User: The target is a bacterial group II intron maturase-specific domain-containing protein.

Target sequence: MSKAALKSMRQKIRTLRVRTRTELSLGEIAKWLNPIINGWLAYYGCYTRSALYGLCRHVNMTLVRWARRKFKPLRQHKIKAMLFLAKIADQYPNLFAHWRAGMIGAFA

Starting nanobody, numbered sequentially: QVQLQESGGGLVQAGGSLRLSCAASGNISIIYYMGWYRQAPGKEREFVAGIWGSSTDYADSVKGRFTISRDNAKNTVYLQMNSLKPEDTAVYYCAARNFITDEDYWGQGTQVTVSS

All structures and binding effects here are computed predictions, not measurements.

Would binder substitutions N27Y and I100N be expected to raise or lower binding? Asn27 grazes target Tyr92, while Ile100 makes backbone hydrogen bonds to target Ser25 and Gly27 and nestles against Ile88, Tyr92 and Leu95.

Expert: Lower it sharply, the prediction says. No reliable arrangement emerges. Polar asparagine probably suits that hydrophobic patch poorly, though either substitution could contribute.

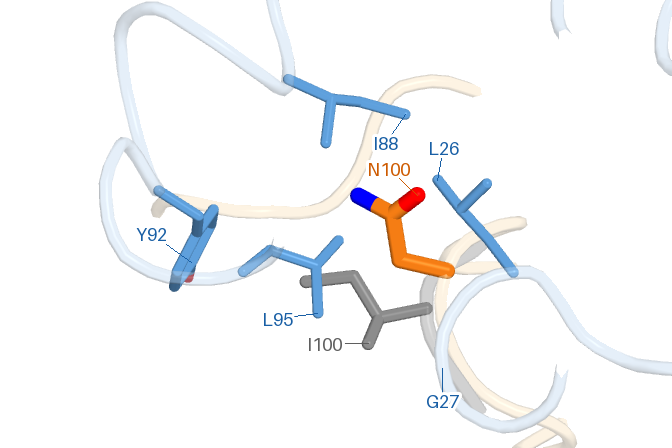
I100N overlaid on the earlier pose, with the old side chain gray, the new one orange, and target residues including Ile88, Tyr92 and Leu95 blue. Only one of the repeated predictions is pictured each time, with dashes for its possible hydrogen bonds; the description keeps to bonds found in a majority of the models.

User: How does I30T with S55Y and D102L stack up against the start? Binder Ile30 touches target Tyr92, Ser55 hydrogen-bonds to target Lys80, and Asp102 meets target Ser25 and forms a salt bridge with Lys70.

Expert: Far behind in predicted binding, with no dependable placement. Leucine cannot pair with lysine, a plausible cost, but the three effects are entangled.

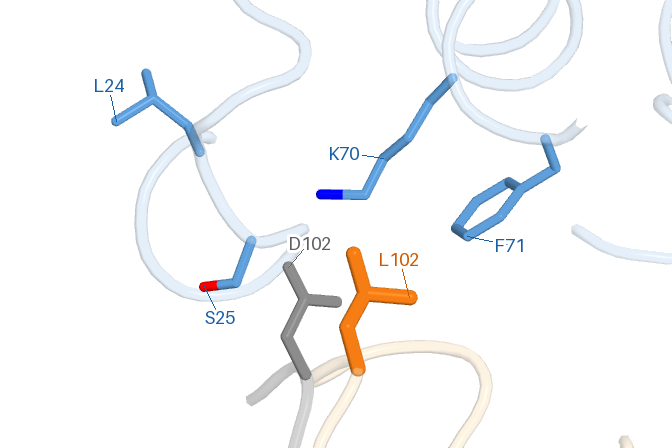
D102L overlaid on the earlier pose, near target Ser25 and Lys70.

User: Is I30F with R97S predicted to strengthen, weaken or preserve binding? Ile30 rests on target Tyr92, and Arg97 has no consistent target partner.

Expert: It weakens it greatly, by this estimate, and the binder's position becomes uncertain. Phenylalanine may be too bulky, or Arg97 may support the binder's CDR3 loop.

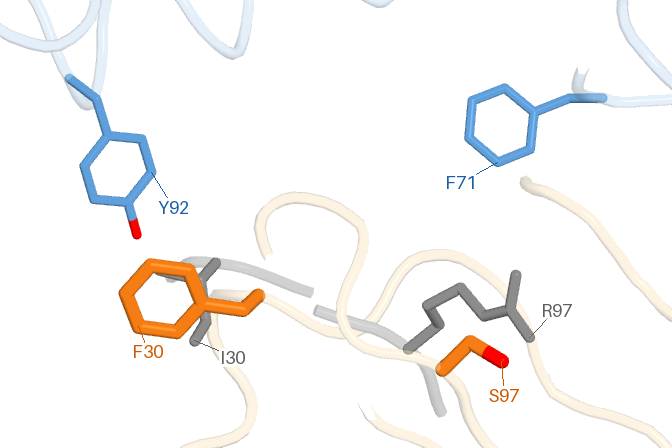
I30F and R97S with target Phe71 and Tyr92.

User: Would F99W with T101L be expected to raise or lower binding? In CDR3, Phe99 lies against target Phe71 and Phe84, and Thr101 brushes target Ser25.

Expert: A large drop is predicted. No convincing complex forms. Tryptophan might crowd the target's aromatic rings, although T101L could also be responsible.

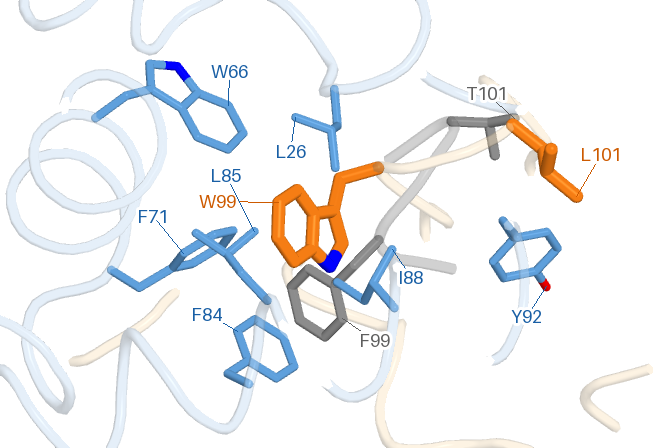
F99W and T101L with target residues including Leu26, Phe71 and Phe84.

User: How does S29G with I30E and F99Y compare? Ser29 skims target Gln91 and Tyr92, Ile30 touches that tyrosine, and Phe99 meets target Phe71 and Phe84.

Expert: Roughly level in predicted binding, so the start remains the current lead. Gly29 skims target Gln91, and Glu30 keeps the Tyr92 contact while adding a hydrogen bond. Tyr99 loses target Phe71 but retains Phe84, which binder Trp52 now also reaches. Gains and losses may cancel.

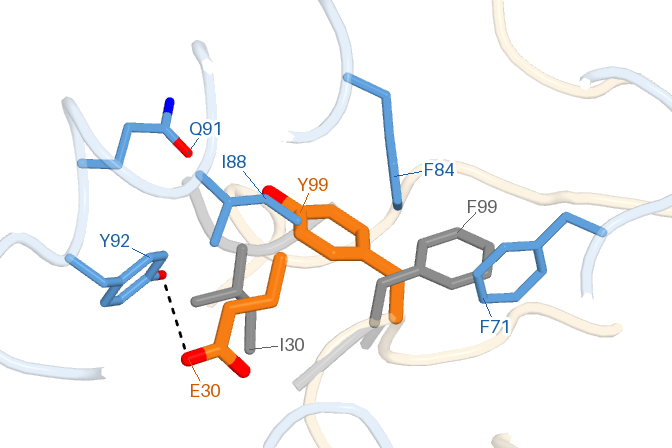
F99Y and I30E with target residues including Phe71, Phe84 and Tyr92.

User: Is D102N alone predicted to strengthen, weaken or preserve binding? Asp102 sits against target Ser25 and pairs with Lys70.

Expert: It weakens it severely, by this estimate, leaving no trustworthy pose. Asparagine is similar in size but neutral, suggesting that this design depends on the charge.

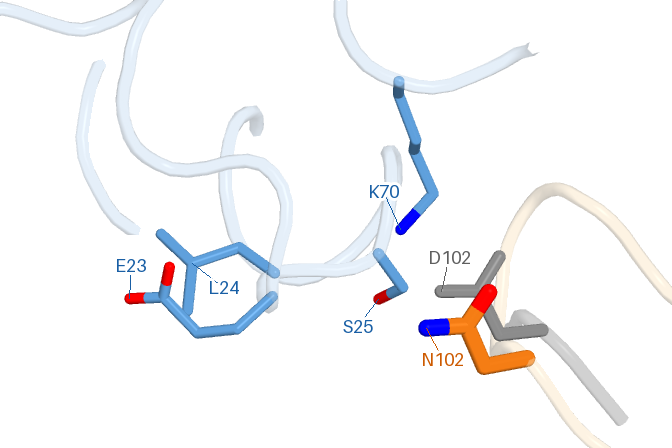
D102N with target Glu23, Leu24, Ser25 and Lys70.

User: Would R97Y with I100L be expected to raise or lower binding? Arg97 lacks a lasting contact, while Ile100 holds target Ser25 and Gly27 through its backbone and touches Ile88, Tyr92 and Leu95.

Expert: Lower it, in the prediction. Tyr97 only grazes target Lys70 and Phe71. Leu100 keeps the backbone bonds and target Leu95 but trades Ile88 and Tyr92 for Leu26. Elsewhere, binder Tyr32 loses target Phe84 while other contacts form. The rearranged fit may be poorer, with neither substitution singled out.

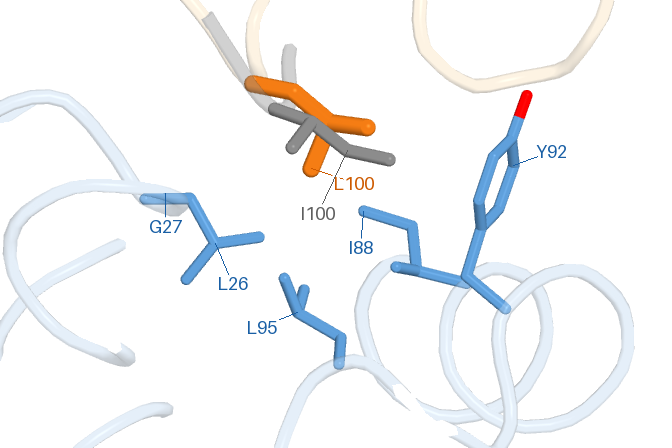
I100L with target residues including Leu26, Ile88 and Leu95.

User: How does S55Y with I100H and T101H stack up? Ser55 bonds to target Lys80, Ile100 occupies the hydrophobic patch, and Thr101 brushes target Ser25.

Expert: Far behind the current lead in expected binding, without a settled pose. Placing polar histidine against target Ile88 and Leu95 is one possible cause.

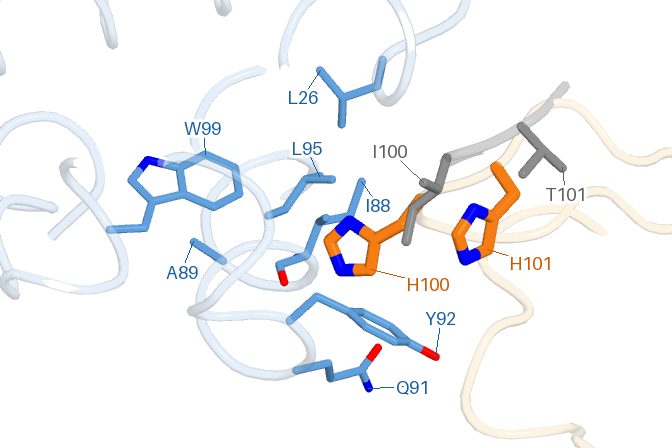
I100H and T101H overlaid on the earlier pose, near target Ile88, Tyr92 and Leu95.

User: What is your best estimate for S54D? Ser54, in the binder's CDR2, has no stable target contact.

Expert: It strengthens predicted binding and becomes the current lead. Asp54 makes no stable contact either, but binder Phe99 gains target Leu26, Leu85 and Ile88, while binder Ser55 loses its bond to target Lys80. The benefit may be indirect, perhaps through attraction to this lysine-rich surface.

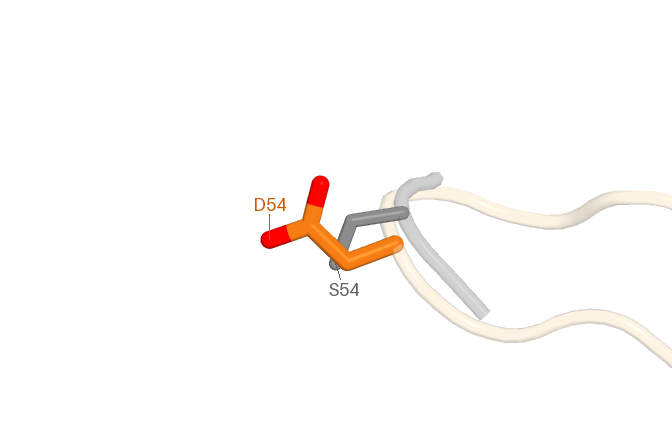
S54D with the old binder overlaid on the new pose and no target residue close enough to draw.

User: With Asp54 carried forward, would I100L plus D102N be expected to raise or lower binding? Ile100 has backbone bonds to target Ser25, Leu26 and Gly27 and touches Ile88, Tyr92 and Leu95. Asp102 still meets target Ser25 and Lys70.

Expert: A steep drop is expected, and the binder has no reliable placement. Losing the salt bridge may again matter, though this round cannot separate that from the leucine's effect.

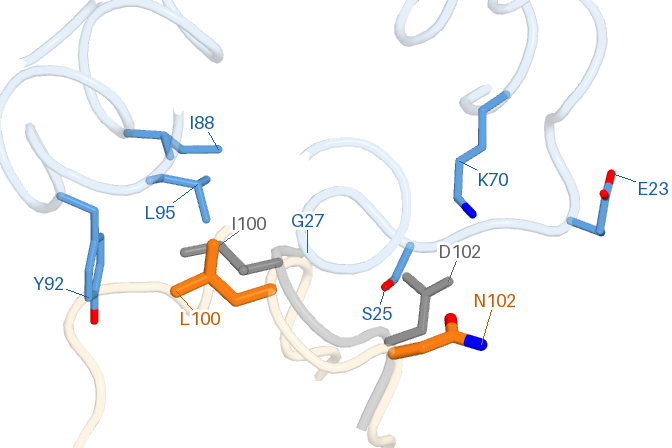
I100L and D102N with target residues including Ser25, Lys70 and Tyr92.

User: How does F99I with I100L compare with the current lead? Phe99 contacts target Leu26, Phe71, Phe84, Leu85 and Ile88, and binder Ile100 sits as just described.

Expert: Ahead in predicted binding, so both are kept. Ile99 retains target Phe71, Phe84 and Ile88. Leu100 touches target Tyr92 and keeps backbone bonds to Ser25 and Gly27. Binder Ser55 regains target Lys80, while binder Asn27 loses a hydrogen bond to target Tyr92. The contacts alone don't explain the gain, but the two neighbors may fit better as a pair.

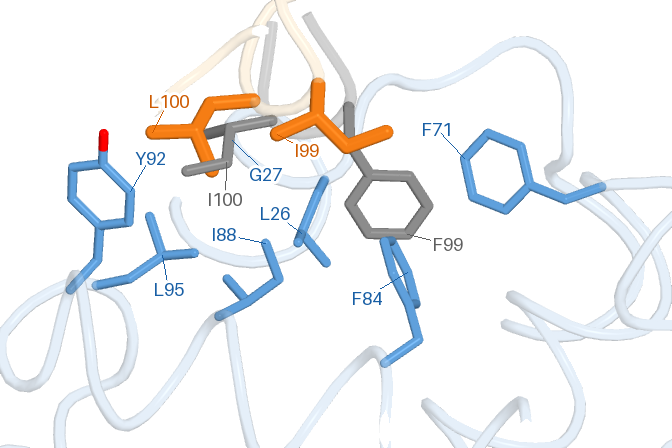
I100L and F99I with target residues including Phe71, Phe84 and Tyr92.

User: Is I31T predicted to strengthen, weaken or preserve binding? Ile31, in CDR1, has no regular target partner.

Expert: It weakens it, by this estimate. Thr31 reaches target Tyr92, binder Ile30 shifts from there to target Lys87 and Ile88, and binder Tyr32 loses target Phe84. The loop may sit less favorably despite the new contacts.

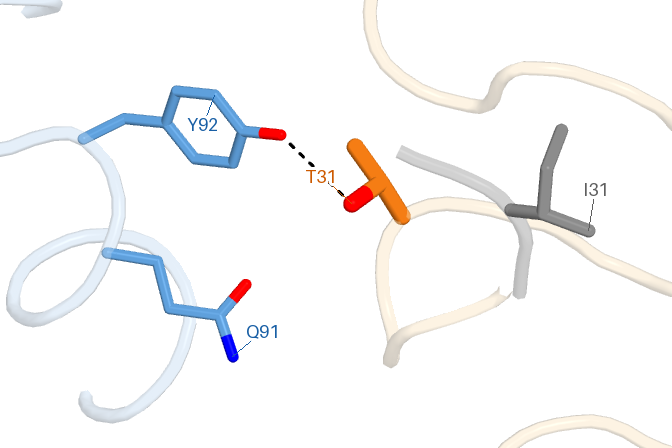
I31T with target Gln91 and Tyr92.

User: In the current lead, would D102N be expected to raise or lower binding? Asp102 retains target Ser25 and the Lys70 salt bridge.

Expert: Lower it drastically, the prediction suggests, with no credible pose. The charge pair apparently still matters alongside binder Ile99 and Leu100.

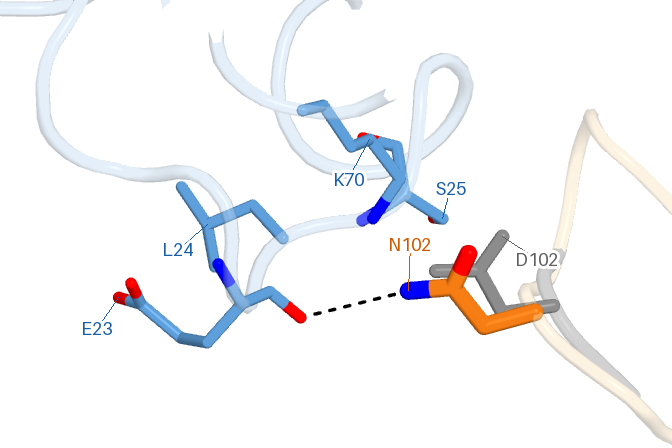
D102N beside target Glu23, Leu24, Ser25 and Lys70.

User: How does I30L with L100T and T101I stack up? Ile30 and Leu100 both touch target Tyr92, the Leu100 backbone bonds to target Ser25 and Gly27, and Thr101 skims that serine.

Expert: Far behind in predicted binding, with no well-defined complex. Threonine is smaller and more polar than leucine and may cover the hydrophobic patch poorly, though the other substitutions could share the blame.

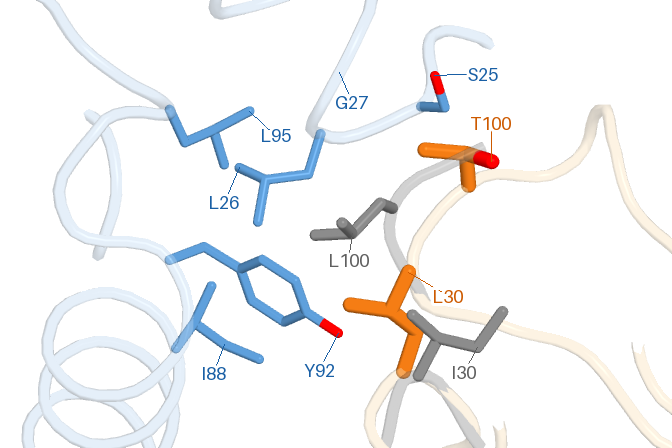
L100T and I30L overlaid on the earlier pose, near target Ile88, Tyr92 and Leu95.

User: What is your best estimate for M34V with W52L and D102N? Met34 has no consistent target partner, Trp52 lies against target Phe71, Pro73, Leu74 and Phe84, and Asp102 meets target Ser25 and Lys70.

Expert: Together they strengthen predicted binding, and all three enter the current lead. Val34 also lacks a partner, and Leu52 keeps the tryptophan's contacts except target Pro73. Asn102 touches target Ser25 and hydrogen-bonds to Lys70 and the Glu23 backbone. Binder Ile30 moves from target Tyr92 to Phe84, Lys87 and Ile88, while binder Tyr32 and Ser55 lose target Phe84 and Lys80, respectively.

Since D102N alone fares badly in the same background, one or both companions probably reseat the binder so that hydrogen bonds can replace the salt bridge.

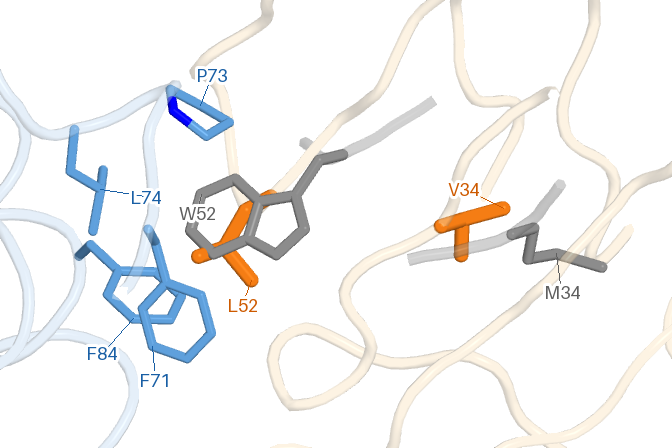
W52L and M34V with target Phe71, Pro73, Leu74 and Phe84.

User: Would D57Y be expected to raise or lower binding? Asp57, in CDR2, rests against target Lys72 and Pro73.

Expert: Lower it steeply, according to the prediction. Tyr57 keeps target Pro73 but loses Lys72, and binder Ile30 loses target Ile88. A small, negative side chain probably suits the neighboring lysine better than a bulky, neutral ring.

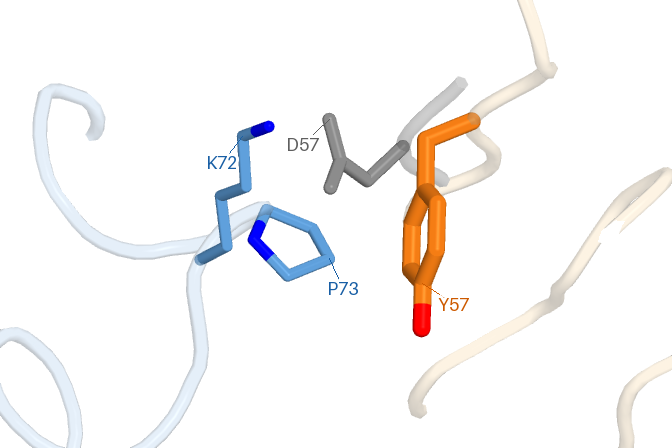
D57Y with target Lys72 and Pro73.

User: Which design comes out best overall?

Expert: The one carrying M34V, W52L, S54D, F99I, I100L and D102N, far ahead of the start in predicted binding. Its interface is modeled with confidence, and there binder Asp54 forms a salt bridge with target Lys87.

Final sequence: QVQLQESGGGLVQAGGSLRLSCAASGNISIIYYVGWYRQAPGKEREFVAGILGDSTDYADSVKGRFTISRDNAKNTVYLQMNSLKPEDTAVYYCAARNILTNEDYWGQGTQVTVSS

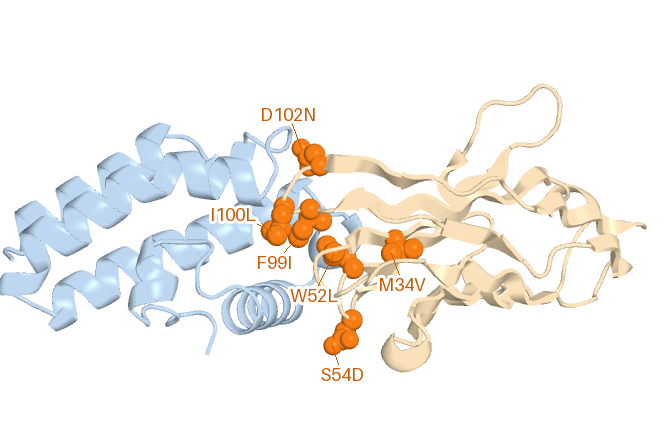
The whole final complex, with the target pale blue, the binder pale orange and side chains that differ from the start as orange spheres.

User: What does this target want from a binder?

Expert: The predictions favor medium-sized hydrophobic side chains at the center. Binder Ile99 and Leu52 cover target Phe71 and Phe84, and binder Ile30 reaches target Phe84 and Ile88. Binder Leu100 meets target Leu26 and Tyr92 while its backbone holds Ser25 and Gly27.

Around these, they favor acidic or polar partners for the target's lysines: aspartate at binder positions 54 and 57, and at 102 either aspartate or, alongside Val34 and Leu52, asparagine.

They argue against tyrosine at binder position 57 and against removing the charge at 102 on its own. Polar residues at 100 and tryptophan at 99 also look risky, though these appear only in combination with other substitutions.